Student: The target is the general secretion pathway protein from Enterobacterales.

Target sequence: MYWKIVTAIGLSAALLGCGSHQSPKASMRKVPLPSEQLEQLASTISGATYLKNYCNRSDLGENKDIFNAVVSLAQRKGWDVAHLNQSQLTERSESFYGNLVSNRDITENCTQLNRALASILHSAYPR

Starting minibinder: SEEIEEAIEEAKEFFIEELKKAKKGKKAKKKAKKKIKKKIAELVEEYPENEDAEFILAHYYMLFLMLPNQQPEDVIKLFKAGDEDD

In silico complex, binder last:
Amino acid sequence: MYWKIVTAIGLSAALLGCGSHQSPKASMRKVPLPSEQLEQLASTISGATYLKNYCNRSDLGENKDIFNAVVSLAQRKGWDVAHLNQSQLTERSESFYGNLVSNRDITENCTQLNRALASILHSAYPR
Amino acid sequence: SEEIEEAIEEAKEFFIEELKKAKKGKKAKKKAKKKIKKKIAELVEEYPENEDAEFILAHYYMLFLMLPNQQPEDVIKLFKAGDEDD
Repeated sequence: MYWKIVTAIGLSAALLGCGSHQSPKASMRKVPLPSEQLEQLASTISGATYLKNYCNRSDLGENKDIFNAVVSLAQRKGWDVAHLNQSQLTERSESFYGNLVSNRDITENCTQLNRALASILHSAYPR
Repeated sequence: SEEIEEAIEEAKEFFIEELKKAKKGKKAKKKAKKKIKKKIAELVEEYPENEDAEFILAHYYMLFLMLPNQQPEDVIKLFKAGDEDD
């Protein structure tokens, strides 16, 4: 029985405190909650992996290259990625990946994921 | 920008409401899927290079792609995962 990640992330949120601690003067940029970060990074890694495996995107490199590129981008955007459990992130991305693969409409998946990830992959992979 | 963050929050509420309708049956699910796909496409066209929203928009595409193989209530829970901020 696979458990949703909500409970495991709750301990991390307690360490961060209850209040929003945003930079008060720099910008109104919102950093997602740790549980949101895990979900968004996991789905992004999964989608990019699908593009590599099913959509001829060998330019994305190996799975570890994809993982590192996506996490590095999040760090550059100001996310505190050091507090993310890498094993949990990997497991969640594999769960999303399995859901993608179970949807056998490969052409639609490739079209939608190339569109969805275009900006992220442009930012995550330097020219 | 605050304008894009408001548009994303509005879209999240729209997706949740359409997924509630999808619980009524296969025909309702197909209709909700069309509306969700159209709404995501509109956001991408309106904000084509929004670096502040790229992770969340990609995430919404992923949840949309899961709809055929997931119960609508399970996908609703995934959209609500960020509501712990209250």

All structures and effects on binding are computed predictions, not measurements.

What does the binder replacement p.Phe55Glu do?

Tutor: It ranks far worse than the starting design, which remains our template, the best design so far. Phe55, in binder helix 3, nestles among target residues including Leu41, Val70, Leu73, Trp79 and Ile120. With glutamate, no reliable pose emerges, probably because burying a charge in this greasy pocket is costly.

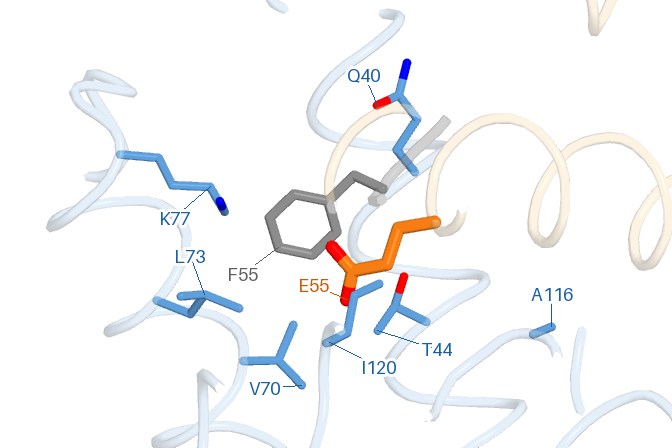
p.Phe55Glu laid onto the template's pose near target Leu73, Lys77 and Ile120, with the old side chain gray, the new one orange and target residues blue. Each close-up shows one of several predicted models, with close polar atoms joined by dashes; the description keeps to bonds found in a majority of the models.

Student: What about p.Gly82Phe with p.Glu84Tyr?

Tutor: This variant ranks worse. Both loop positions originally just graze the target. Phe82 now rests against target Glu36 and Tyr84 against target Pro24, while binder Ile56 loses target Gln40. The peripheral gains may not repay that disturbance, though neither replacement can be blamed alone.

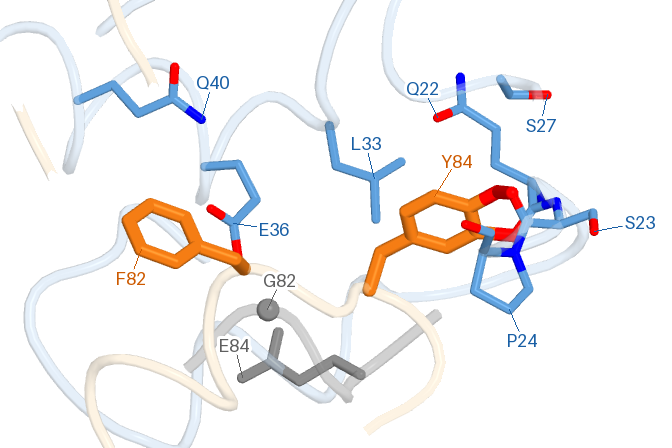
p.Gly82Phe and p.Glu84Tyr, with target Pro24, Leu33 and Glu36.

Student: How does p.Ala58Lys fare?

Tutor: It is predicted to weaken binding greatly. Ala58, in helix 3, lightly touches target Thr44, Ala116, Leu117 and Ile120. Lysine yields no dependable pose, suggesting that a long, charged side chain is unwelcome in this mostly nonpolar space.

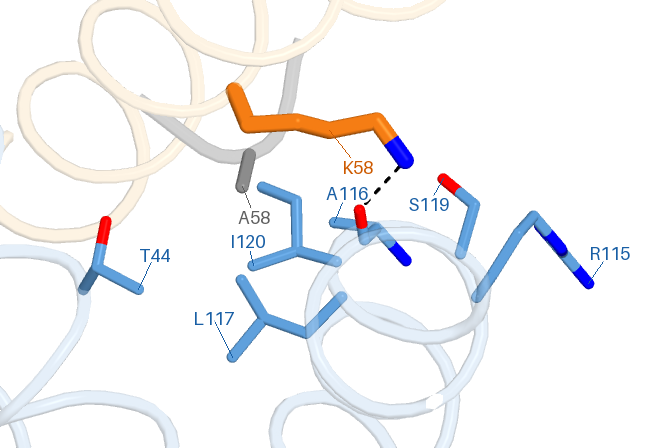
p.Ala58Lys among target Thr44, Ala116, Leu117 and Ile120.

Student: And p.Gln70Phe together with p.Ala81Met?

Tutor: The pair ranks worse. Both sites start with only faint contact. Phe70, in a loop, then lies against target Asn99, and Met81, in helix 4, against target Glu39. These added contacts do not explain the decline.

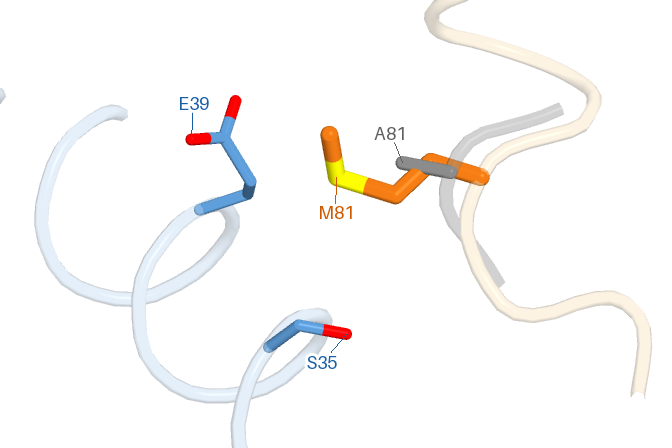
p.Ala81Met beside target Ser35 and Glu39.

Student: What happens with p.Glu51Thr?

Tutor: Predicted binding is about unchanged, so the template stays. This helix 3 residue hydrogen-bonds to target Lys77 through its backbone, which threonine can also do.

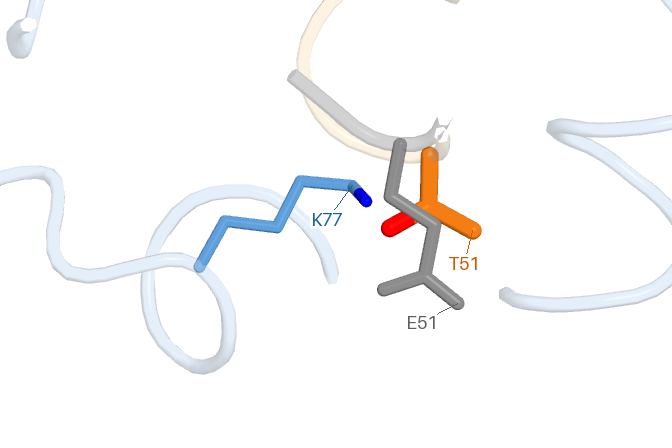
p.Glu51Thr near target Lys77, with the old binder laid onto the new pose.

Student: What if p.Glu51Tyr comes with p.Gln70Tyr?

Tutor: That variant ranks far worse. Tyr51 loses the backbone hydrogen bond to target Lys77, while Tyr70 packs against target Asn99 and hydrogen-bonds to it. The lost bond may matter, but an aromatic residue at 70 also appears in an earlier unfavorable pair, so the cause is unresolved.

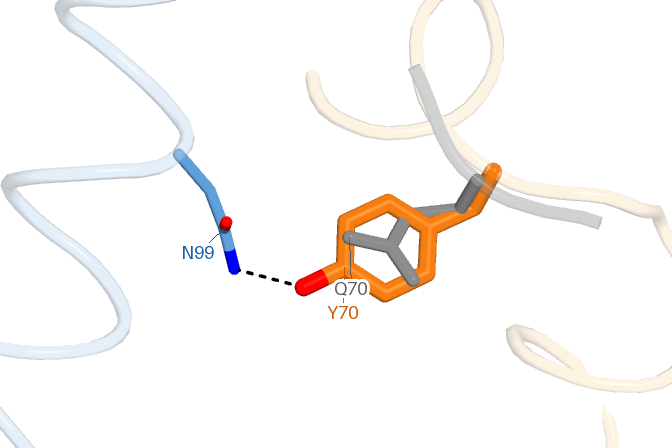
p.Gln70Tyr next to target Asn99.

Student: How does p.Phe55Trp compare?

Tutor: It is predicted to weaken binding. Tryptophan keeps most of the pocket contacts, including target Leu41, Trp79 and Ile120, but gives up Gln40 and Lys77. Binder Glu51 also loses its backbone bond to target Lys77. The larger ring probably fits less neatly and nudges its neighbors.

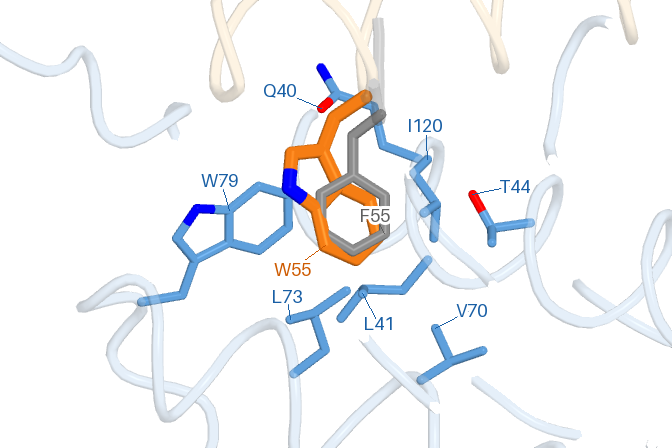
p.Phe55Trp among target Leu41, Leu73, Trp79 and Ile120.

Student: And p.Glu84Asp?

Tutor: It ranks about level with the template and is not kept. Glutamate in this loop skims target Leu33 and Ser35, and aspartate only Ser35, so there seems little to lose.

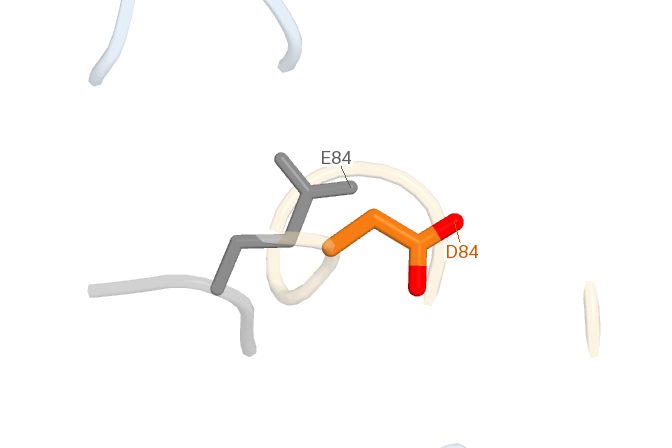
p.Glu84Asp, with the old binder laid onto the new pose and no target residue close enough to draw.

Student: What comes of p.Glu54Asp plus p.Leu65Asn?

Tutor: This variant ranks better and becomes the template. Both positions are in helix 3. Asp54 still touches target Ile120 but sheds glutamate's salt bridge to Lys77 and its hydrogen bonds. Asn65 keeps target Leu100, leaves Gln112 and Leu113, and bonds to Asn103 through its side chain instead of its backbone.

The pose also shifts: binder Glu45 gains a salt bridge to target Arg115, and binder Glu51 a hydrogen bond to target Ser123. The benefit may come from this reseating, and cannot be assigned to either replacement alone.

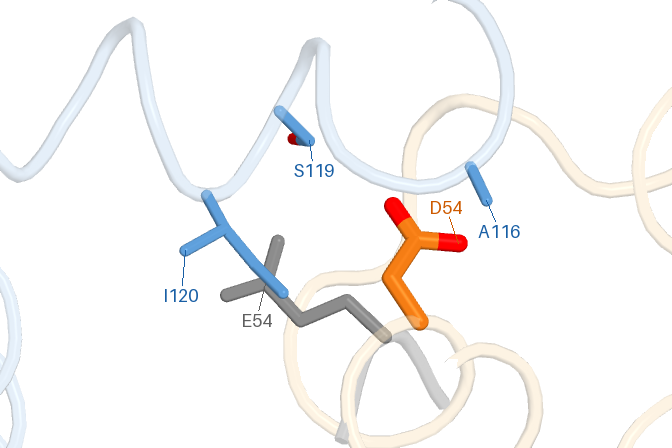
p.Glu54Asp near target Ala116, Ser119 and Ile120, with the old binder laid onto the new pose.

Student: What does p.Met62Trp do to this template?

Tutor: Binding is predicted to weaken sharply. Met62, in helix 3, fits between target Ser43, Phe96 and Leu100. Tryptophan gives no trustworthy pose, probably because its rigid rings cannot occupy a space that suits flexible methionine.

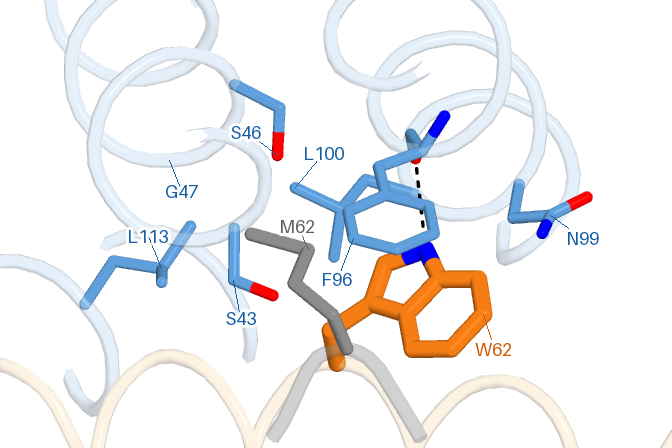
p.Met62Trp among target Ser43, Phe96 and Leu100.

Student: How about p.Glu51Ser with p.Asn69Lys?

Tutor: Together they rank far worse. In this template, Glu51 forms a salt bridge with target Lys77, touches Ser119 and hydrogen-bonds to Ser123; serine offers just a backbone bond to Lys77. In the binder loop, Lys69 loses asparagine's hydrogen bond to target Asn99 and finds no steady partner. The pose shifts, and either loss could contribute.

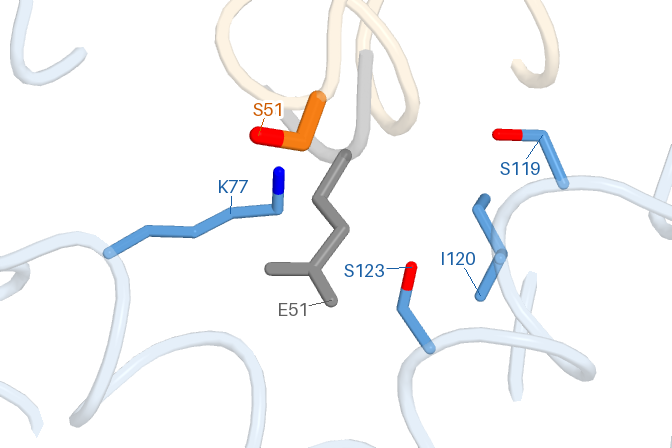
p.Glu51Ser with target Lys77, Ser119 and Ser123.

Student: And p.Glu2Thr combined with p.Ala81Tyr?

Tutor: A large weakening of binding is predicted. Position 2, in helix 1, has no lasting target contact either way. Tyr81 reaches target Leu33 and Glu36, where alanine only brushes Ser35. Meanwhile, target Lys77 trades salt bridges with binder Glu51 and Asp52 for one with Asp54. That rearrangement may be costly, but the size of the drop is hard to explain.

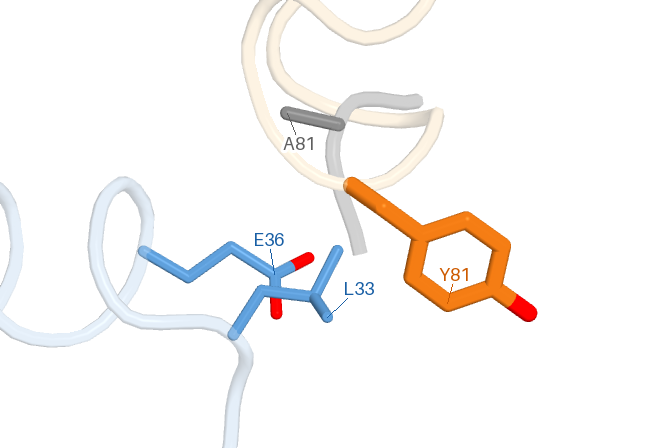
p.Ala81Tyr near target Leu33 and Glu36, with the old binder laid onto the new pose.

Student: What is the effect of p.Asp54Leu?

Tutor: It is predicted to strengthen binding and is carried forward. Aspartate contacts target Ile120, whereas leucine covers both Ala116 and Ile120. A hydrocarbon side chain plausibly suits this nonpolar patch better than a carboxylate, which prefers water. Nearby, binder Glu51 gains a hydrogen bond to target Ser119.

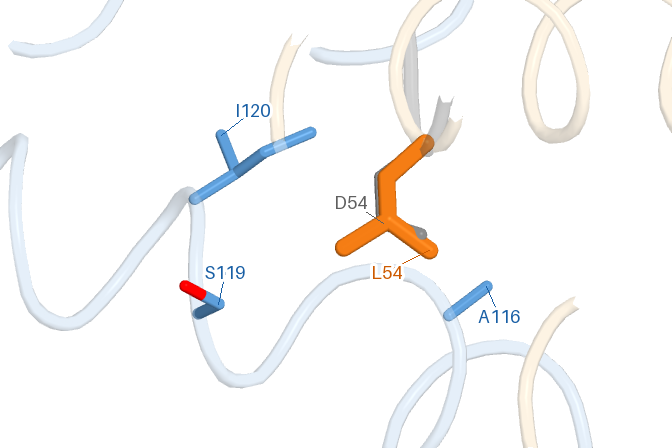
p.Asp54Leu beside target Ala116, Ser119 and Ile120.

Student: Where does p.Ala58Ile with p.Phe64Ile land?

Tutor: It ranks better, and both replacements join the template. Ile58 presses against target Ser43 and Leu117, which alanine hardly reaches. Position 64, also in helix 3, makes no steady target contact before or after. Filling the space at 58 with a nonpolar group is the likelier explanation, although no variant isolates it.

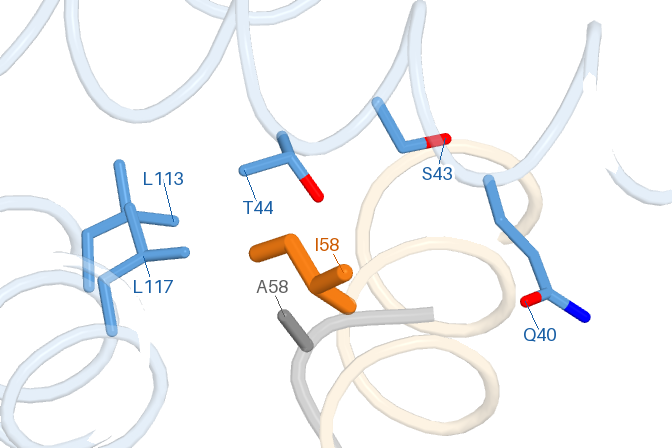
p.Ala58Ile among target Ser43, Thr44 and Leu117.

Student: What about p.Lys33Tyr and p.Asn65Tyr?

Tutor: The ranking hardly moves, and neither is kept. Tyr33, in helix 2, hydrogen-bonds to target Asn103 as lysine does. Tyr65 stays against target Leu100 but loses the backbone bond to Asn103. Gains elsewhere, such as binder Met66 meeting target Phe96, may offset the losses.

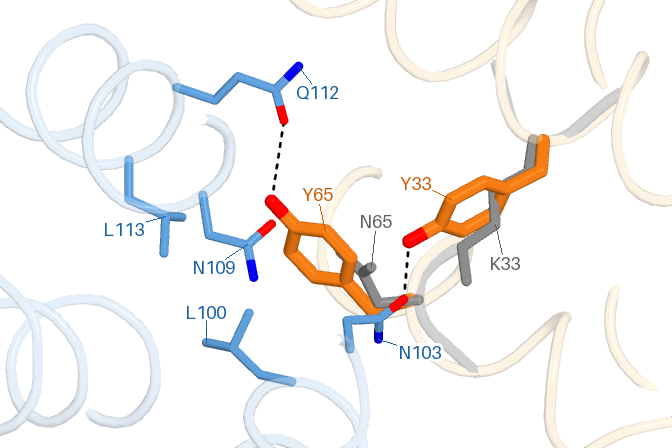
p.Lys33Tyr and p.Asn65Tyr, with target Leu100 and Asn103.

Student: And p.Asn65Glu?

Tutor: It ranks about the same, leaving the template as it is. Glutamate retains the contact with target Leu100 and the backbone bond to Asn103. It adds a side-chain bond to Asn103 but sits near the negative charge of target Glu108, and these effects may cancel.

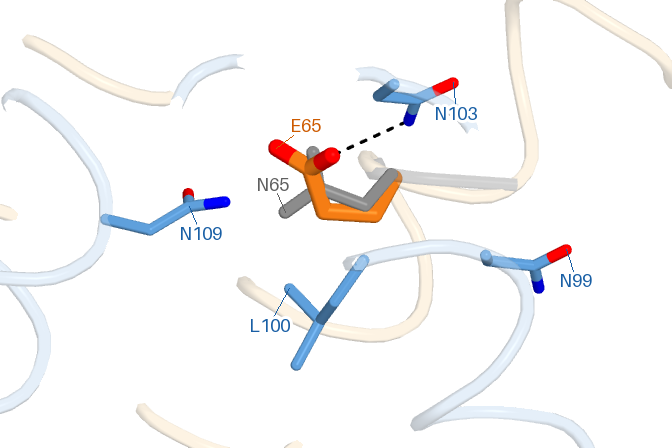
p.Asn65Glu near target Leu100, Asn103 and Asn109.

Student: How do p.Tyr61Leu and p.Met62Arg fare together?

Tutor: They rank far worse. Tyr61, in helix 3, lies against target Leu100, Gln112 and Leu113 and hydrogen-bonds to Asn109, while Met62 contacts target Ser43, Ser46, Phe96 and Leu100. The variant cannot be placed with confidence. Removing the ring, pushing a charge into methionine's site, or both could be responsible.

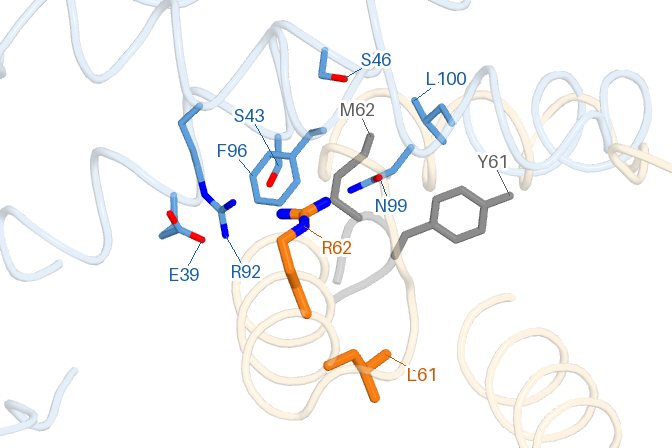
p.Tyr61Leu and p.Met62Arg laid onto the template's pose, near target Ser43, Phe96 and Leu100.

Student: What does p.Asn65Gln give?

Tutor: Predicted binding stays much the same, so Asn65 remains. Glutamine preserves its contacts and adds hydrogen bonds to target Asn103 and Asn109, while binder Asn69 loses its bond to target Ser102. Extra hydrogen bonds need not help, since they often just replace bonds to water.

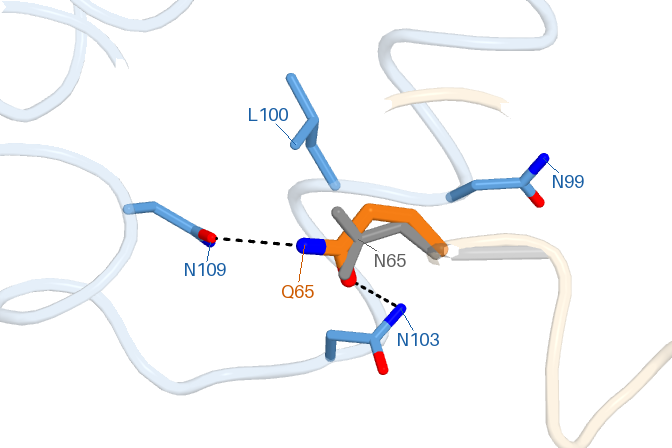
p.Asn65Gln with target Asn99, Leu100, Asn103 and Asn109.

Student: And p.Phe55Met with p.Leu67Trp?

Tutor: This pair is predicted to weaken binding. Met55 keeps target Gln40, Trp79 and Ile120 but loses Thr44 and Lys77. In the loop, Trp67 lacks even leucine's glancing contact with target Asn103. Poorer filling of the pocket at 55 is a plausible cause, though the replacements are not separated.

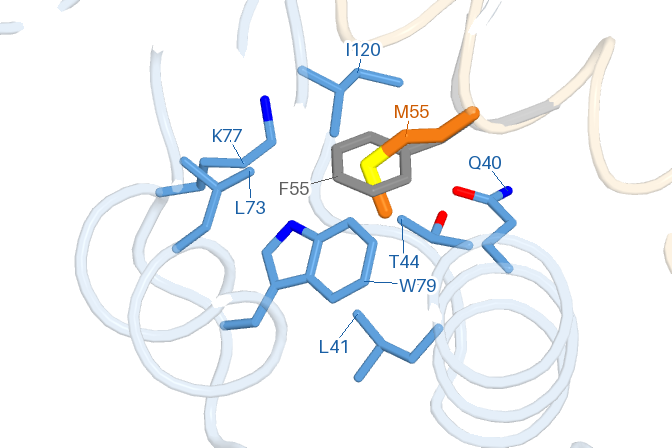
p.Phe55Met among target Gln40, Thr44, Trp79 and Ile120.

Student: Which design ranks best overall?

Tutor: The one carrying p.Glu54Leu, p.Ala58Ile, p.Phe64Ile and p.Leu65Asn relative to the start. It ranks far better than the starting design, and its interface is predicted with confidence.

Its sequence: SEEIEEAIEEAKEFFIEELKKAKKGKKAKKKAKKKIKKKIAELVEEYPENEDALFILIHYYMLINMLPNQQPEDVIKLFKAGDEDD

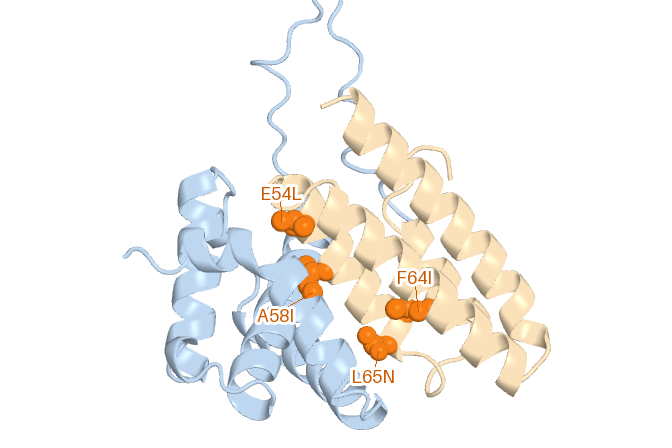
The whole final complex, with the target pale blue, the binder pale orange and side chains that differ from the start as orange spheres.

Student: So what does this target want from a binder?

Tutor: The predictions favor a closely fitted, largely nonpolar face on binder helix 3. That means phenylalanine at 55 against target Trp79 and Ile120, leucine at 54 beside Ile120, and flexible methionine at 62 against Phe96 and Leu100. Isoleucine at 58 and tyrosine at 61 also look suitable, though the evidence comes from paired replacements.

Polar contacts surround this core: binder Glu51 reaches target Lys77, Ser119 and Ser123, binder Glu45 pairs with target Arg115, and binder Lys37 with target Asp105 and Glu108. Position 65 is tolerant, accepting asparagine, glutamine or glutamate about equally.

The predictions disfavor the charges tried at 55 and 58, and tryptophan at 55 or 62. Variants adding bulk at 70 or at 81, 82 and 84 also rank worse despite their new contacts, so a good fit in the core appears more valuable than extra reach at the edges.